The surface that the binder covered on this target, a DUF488 domain-containing protein from Chloroflexota, was made up of several loops and an adjoining stretch of helix, with a mix of nonpolar, polar and charged side chains. The binder was a helical miniprotein of 63 residues. All structures and binding effects described here were computed, and however plausible they seem, none was measured.

Target sequence: MALDRKRRRIVTRPAEEIDFYTVGYQGRDIVSFVASLTQARVETLLDIRFTPVSMYKPAFSRKNLETALSAAGIDYLHMPDLGVPSEVRKQAAQSGRRSDIWAWYDEYVVSRFAEGNLDWFFNSANHPIAMMCVERDPRDCHRHLLADALSRHGLISRDI

Starting binder: MSKESLWDAIYEELKDKASYEEIAEFFKWLDAGKSKKASLSEVYALSDESFMKVFNEFKEATQ

A model of the two together, with the target as the first chain:
Amino acid sequence: MALDRKRRRIVTRPAEEIDFYTVGYQGRDIVSFVASLTQARVETLLDIRFTPVSMYKPAFSRKNLETALSAAGIDYLHMPDLGVPSEVRKQAAQSGRRSDIWAWYDEYVVSRFAEGNLDWFFNSANHPIAMMCVERDPRDCHRHLLADALSRHGLISRDI
Amino acid sequence: MSKESLWDAIYEELKDKASYEEIAEFFKWLDAGKSKKASLSEVYALSDESFMKVFNEFKEATQ
């Protein structure tokens, strides 16, 4: 197991214990979004968008989002290497196959960050983290692939 | 593709060529169905050349 056990709060894992969260901001305003993170006792929002900008919801662009989170005592970390580059999204849109994004993500991101040691996950932030991208349904976003890969190391997650 | 994901892709394509405000107006203009060349859902799948023709259509229409 690649997990550092002293980063866990308990020796055993009760059914309701969660190691990390995932979240999308679609359909949410900033106040309710931050409240959900506070309720879950999230310490760090990990932004896994390649480009951390939202025109429809400017409060979720990096600078505004970080400010709102800081006011609630939540740390912000942006890891664009965990995101899907614009060219990959563009090529999949041109081919009409969203599955091309998932295949790319498995080959280039999951393989790099989630099939070996997890020092980046455990050492980069205060836990628990919530990994954020756009879509409300995690299956519409690359976060589901990263969460699934992390679960193979014994981590339990919940989408907020 | 969600509208949010389409926005991210369009912004990334244009961020070095247009202001934030101009890109926002372009997106709204496409979403309103005003292009004769492409809908919002079609525009991202265009070649780079065809995409820029749609952006130029917007600029000509809105001066």
């Amino acid at each position: 197991m690649a997990l550092d056990r002293k980063r866990r709060r308990i020796v055993t894992r009760p059914a309701e214990e969660i190691d990390f969260y995932t979240v999308g901001y679609q359909g949410r305003d900033i106040v309710s979004f931050v409240a959900s993170l506070t309720q879950a006792r999230v310490e760090t929002l990990l932004d896994i968008r390649f480009t951390p900008v939202s025109m429809y919801k400017p409060a979720f662009s990096r600078k505004n989002l970080e400010t709102a989170l800081s006011a609630a005592g939540i740390d912000y970390l942006h890891m664009p290497d965990l995101g899907v580059p614009s060219e990959v999204r563009k090529q999949a849109a041109q081919s009409g196959r969203r599955s091309d994004i998932w295949a790319w993500y498995d080959e280039y991101v999951v393989s790099r960050f989630a099939e070996g040691n997890l020092d980046w996950f455990f050492n980069s932030a205060n836990h628990p983290i919530a990994m954020m991208c756009v879509e409300r349904d995690p299956r519409d976003c690359h976060r589901h692939l990263l969460a699934d890969a992390l679960s193979r190391h014994g981590l339990i997650s919940r989408d907020i | 593709m969600s509208k949010e994901s389409l926005w991210d892709a369009i912004y990334e394509e244009l961020k070095d060529k247009a202001s934030y405000e101009e890109i926002a107006e372009f997106f709204k203009w496409l979403d309103a169905g005003k292009s004769k060349k492409a809908s919002l859902s079609e525009v991202y799948a265009l070649s780079d050349e065809s995409f820029m023709k749609v952006f130029n259509e917007f600029k000509e229409a809105t001066q």

The starting design had no well-defined position on the target. Each step mutated the running best and was compared with it.

## Step 1: A24L

A24L, in the binder's second helix, left predicted binding unchanged. The larger leucine lay against the target's M55, a reasonable pairing of nonpolar side chains, but this brought no advantage, and the starting design remained the running best.

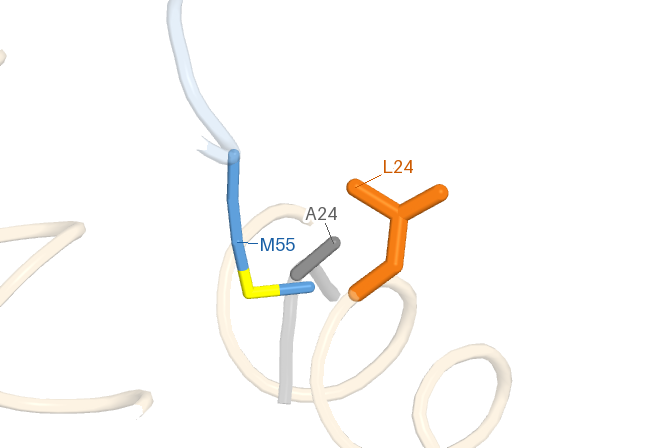
A24L beside the target's M55, with the old side chain in gray, the new one in orange and the target in blue. Here and below, any dashes link polar atoms that lie close in one sampled model; the text counts only contacts that most of the models share.

## Step 2: W7Y

W7Y, in the first helix, scored level with the start and was not kept. Tyrosine offered a smaller ring and a hydroxyl, but neither version was placed reliably enough to assign contacts.

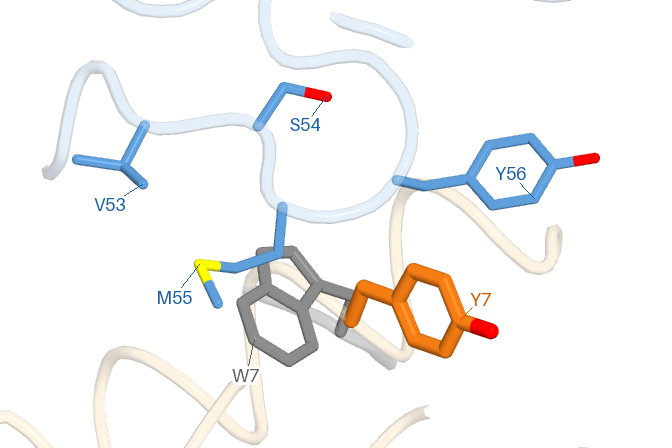
W7Y with the target's V53, S54, M55 and Y56.

## Step 3: D31S

The predicted effect of D31S was negative, and it was dropped. It removed a charge from the second helix, but with the binder's position still uncertain, no contact explained the loss.

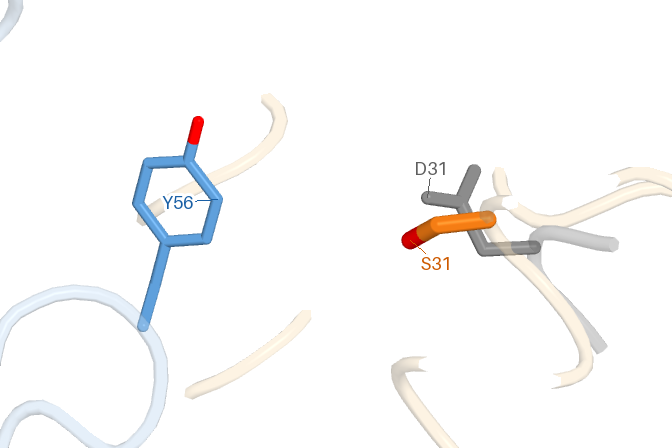
D31S with the target's Y56.

## Step 4: T62V

T62V made no difference to predicted binding and was set aside. Trading a hydroxyl for a methyl near the end of the fourth helix left the binding mode unresolved.

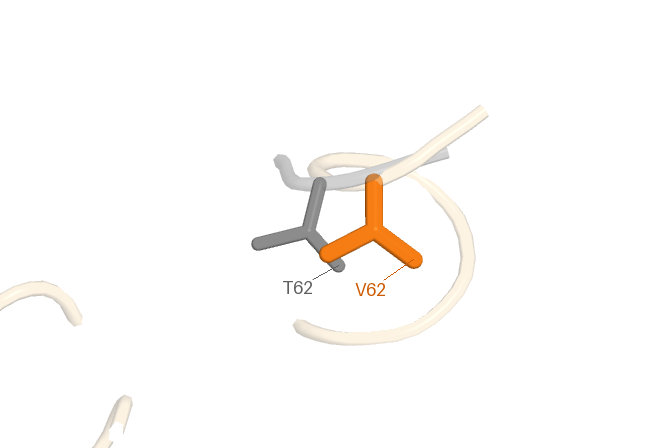
T62V, with no target residue close enough to draw.

## Step 5: E4L/Y11I/Y44L

E4L/Y11I/Y44L scored below the start and was discarded. Aliphatic side chains replaced an acid and a tyrosine in the first helix and a tyrosine in the third. Without a reliable placement, the loss could not be traced to any one of them.

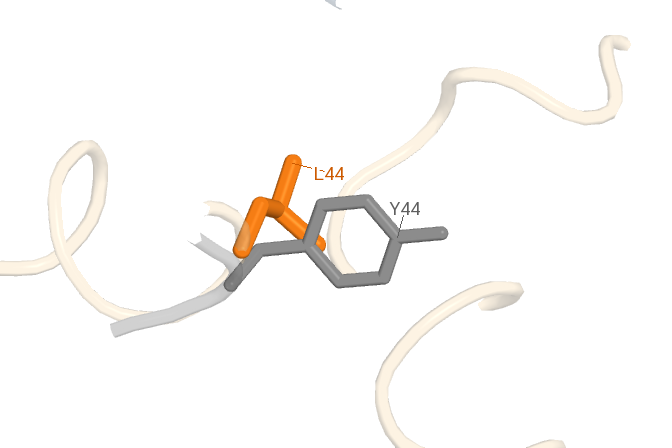
Y44L, with the old binder laid onto the new pose and no target residue close enough to draw.

## Step 6: E4D

E4D reduced predicted binding and was not retained. The charge stayed while the side chain shortened, so reach or aspartate's weaker preference for helices may have mattered, though no dependable contacts were available to confirm either.

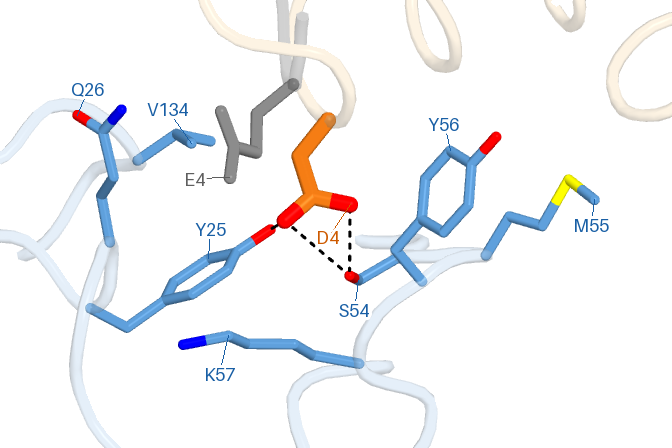
E4D with target residues including Y25, Q26, Y56 and K57.

## Step 7: E13R

E13R brought a large predicted gain and became the running best. The binder now took up a defined position, with R13, in its first helix, lying along the target's K90. Both are positively charged, so attraction between them could not explain the gain. Arginine's long side chain may have supplied useful packing, or removing the glutamate may have favored this arrangement.

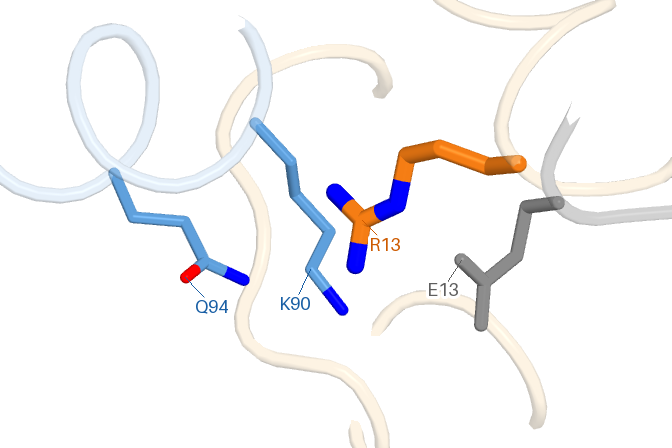
E13R with the target's K90 and Q94.

## Step 8: K3N/L46I/D48N

With K3N/L46I/D48N, the modelled interface deteriorated sharply, and the variant was dropped. In the running best, K3 had rested against the target's Y56, the backbone of loop residue L46 had hydrogen-bonded to Q94, and D48 in the fourth helix had formed a salt bridge with K90. The variant lost its defined placement. Neutralizing D48 was a plausible cause, but the mutations were not separated.

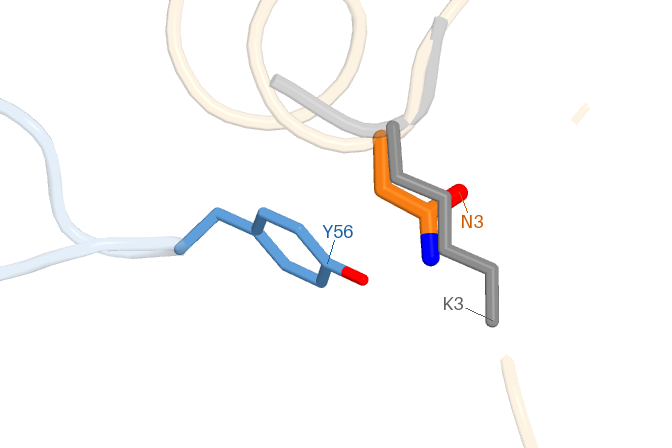
K3N near the target's Y56, with the variant laid onto the earlier design's pose.

## Step 9: F27V

F27V improved predicted binding and was carried forward. F27, in the second helix, had pressed against the target's M55, whereas valine only grazed it. Since less contact scored better, the ring may have crowded the methionine or the neighboring binder side chains.

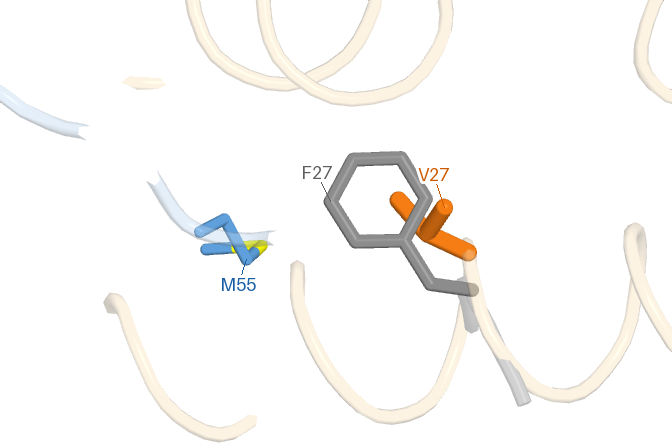
F27V with the target's M55.

## Step 10: L46N

L46N scored on a par with the running best and was not adopted. The hydrogen bond to the target's Q94 persisted. It came from the binder's backbone, which probably explained why a polar side chain could stand in for a nonpolar one.

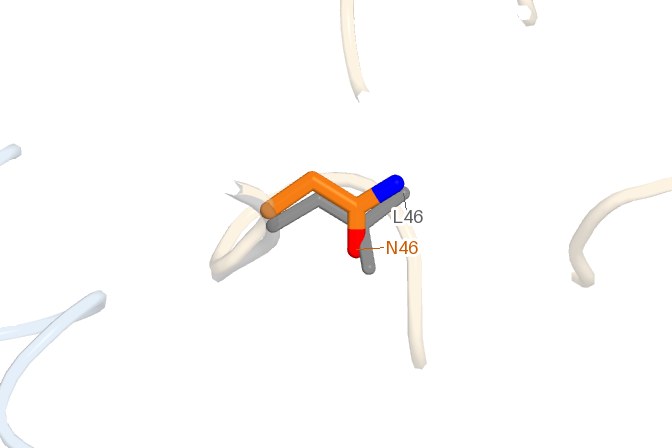
L46N, with no target residue close enough to draw.

## Step 11: S2R

S2R caused a large predicted loss and was rejected. S2, just ahead of the first helix, had nestled against the target's Q26, and with arginine the binder no longer settled in one place. A long, charged side chain probably could not fit where serine had.

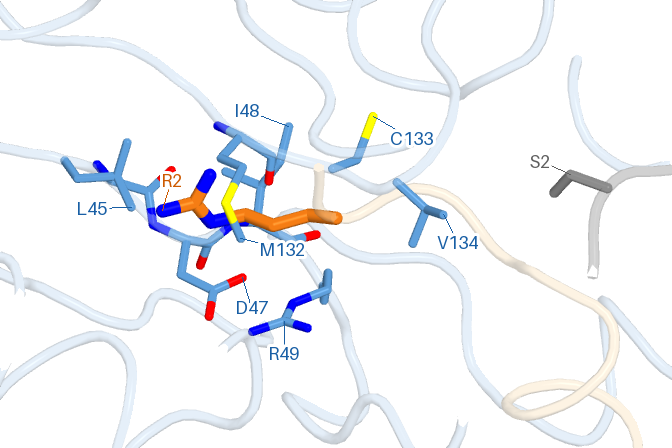
S2R with target residues including D47, R49 and V134, with the variant laid onto the earlier design's pose.

## Step 12: E4D/R13G/D48R

E4D/R13G/D48R scored far below the running best and was abandoned. E4 had lain against the target's Q26, Y56 and K57, hydrogen-bonded to the backbone of G27 and formed a salt bridge with K57. R13 and D48 had both met K90. The variant, which had no clear placement, shortened one acid, stripped away the arginine side chain and reversed the other acid's charge. Any of these could have contributed.

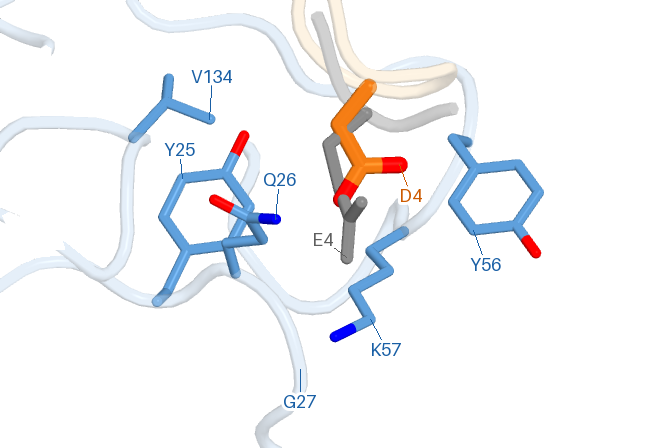
E4D with target residues including Q26, G27, Y56 and K57, with the variant laid onto the earlier design's pose.

## Step 13: Y20M/A24L/V27I

Predicted binding was unchanged by Y20M/A24L/V27I, so the running best stood. All three second-helix positions touched the target's M55 before and after, with I27 making fuller contact than valine. The binder's D8 gained a hydrogen bond to the M55 backbone, while I23 lost touch with that residue. The nonpolar contact seemed to have been redistributed without net benefit.

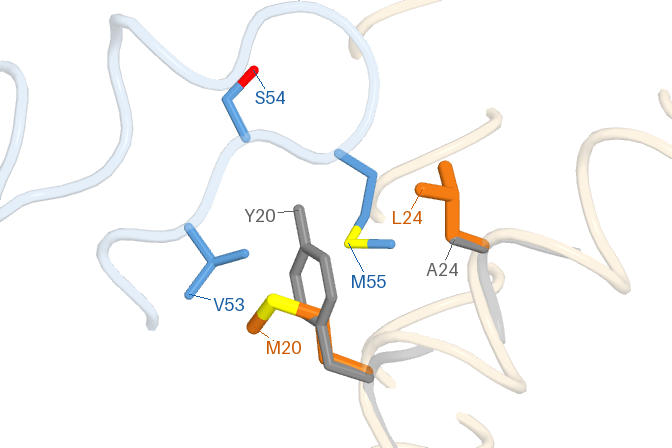
Y20M and A24L with the target's V53, S54 and M55.

## Step 14: E12D

E12D had a neutral predicted effect and was not kept. E12, in the first helix, had touched and hydrogen-bonded to the target's T51 and S86. The shorter aspartate held on to S86, gave up T51 and formed a salt bridge with R89, apparently an even exchange.

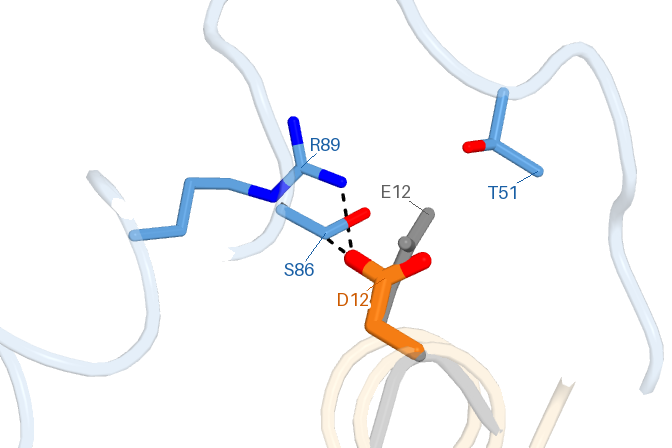
E12D with the target's T51, S86 and R89.

## Step 15: D8P/E12G/D48E

The predicted effect of D8P/E12G/D48E was strongly negative, and it was discarded. D8 had skimmed the target's Y25, V53, S54, M55 and V134, E12 had bonded to T51 and S86, and D48 had paired with K90. No dependable placement survived. Proline and glycine both tend to destabilize helices and may have disrupted the first one, though the longer acid at position 48 could not be ruled out.

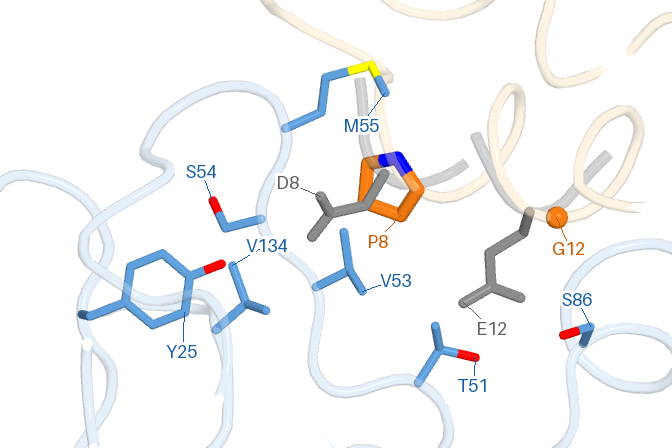
D8P and E12G with target residues including T51, M55 and S86, with the variant laid onto the earlier design's pose.

## Step 16: I23L

I23L scored below the running best and was dropped. Leucine still met the target's M55, but the neighboring A24 lost that contact, and R13 came close to the like charge of K90. The different branching may have shifted how the second helix sat, although the contacts gave no firm explanation.

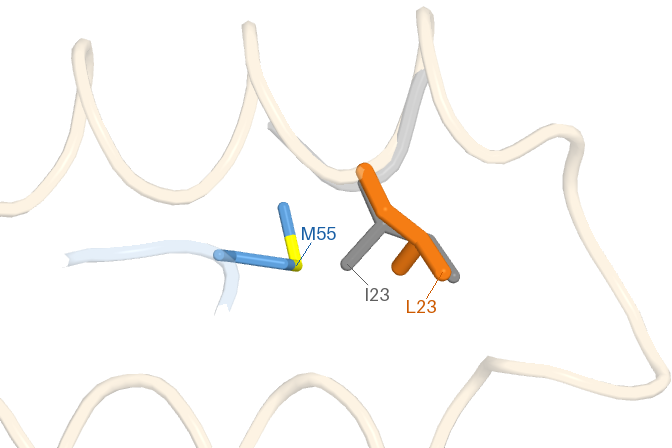
I23L with the target's M55.

## Step 17: K15L

K15L produced neither a predicted gain nor a loss and was not carried forward. K15, in the loop after the first helix, had hydrogen-bonded to the target's T51 and S86, while leucine made no lasting contact. The binder also lost the contact of S2 with Q26, that of A45 with A93 and the hydrogen bond from E12 to S86. In possible compensation, D8 settled against S54 and hydrogen-bonded to the backbones of M55 and Y56.

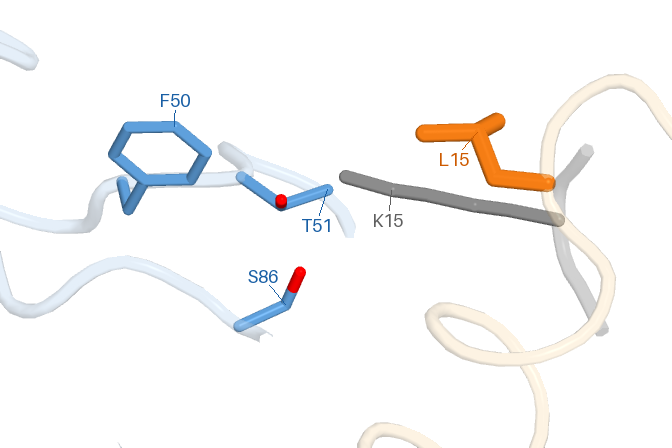
K15L with the target's F50, T51 and S86.

## Step 18: W7Y/V27A/Y44H

The modelled interface improved with W7Y/V27A/Y44H, which became the running best. Y7 lay against the target's M55 and Y56, as tryptophan had. A27 had no steady contact where valine had grazed M55, and H44 only brushed A93, against which tyrosine had rested. A45 also left A93, and R13 drew near the charge of K90.

All three side chains became smaller, so relief of crowding was a possible reason, but none could be credited alone. W7Y had been neutral in step 2, though in a binder that lacked a defined placement.

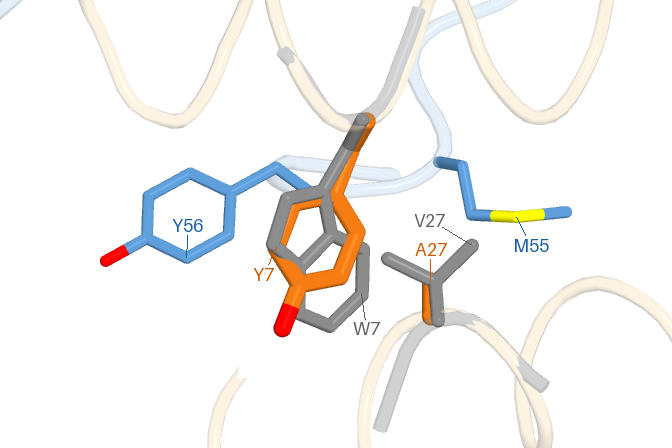
W7Y and V27A with the target's M55 and Y56.

## The overall best and the target's preferences

The best design came from step 18 and carried W7Y/E13R/F27A/Y44H relative to the start. Its predicted binding was greatly improved, and its modelled interface was well defined.

Final binder: MSKESLYDAIYERLKDKASYEEIAEFAKWLDAGKSKKASLSEVHALSDESFMKVFNEFKEATQ

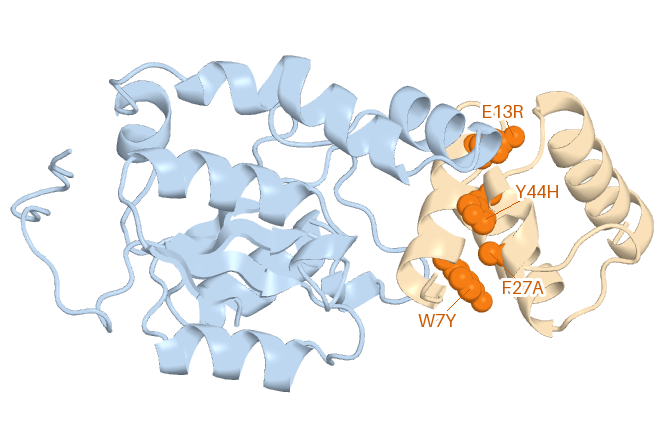
The final complex, with the target in pale blue, the binder in pale orange and the side chains that differ from the start as orange spheres.

The predictions favored a nonpolar cradle for the target's M55, formed by the binder's Y7, Y11, Y20, I23 and A24, with Y7 and K3 also covering Y56. Position 7 suited an aromatic ring, position 23 preferred isoleucine to leucine, and position 27 did best when small. Extra bulk at position 24 brought no benefit.

Around this cradle, they favored polar partners: glutamate at binder position 4 for the target's K57 and the backbone of G27, an acid at 12 near S86, and arginine at 13 with aspartate at 48 beside K90. E13R gave the largest gain from a single mutation, despite the like charges. The binder's S5 hydrogen-bonded to E135, while positions 15 and 46 each tolerated a very different side chain.

The predictions argued against arginine in place of the small S2 and against shortening E4. Less certainly, because these changes came in combinations, they also argued against altering D48 or putting proline or glycine into the first helix.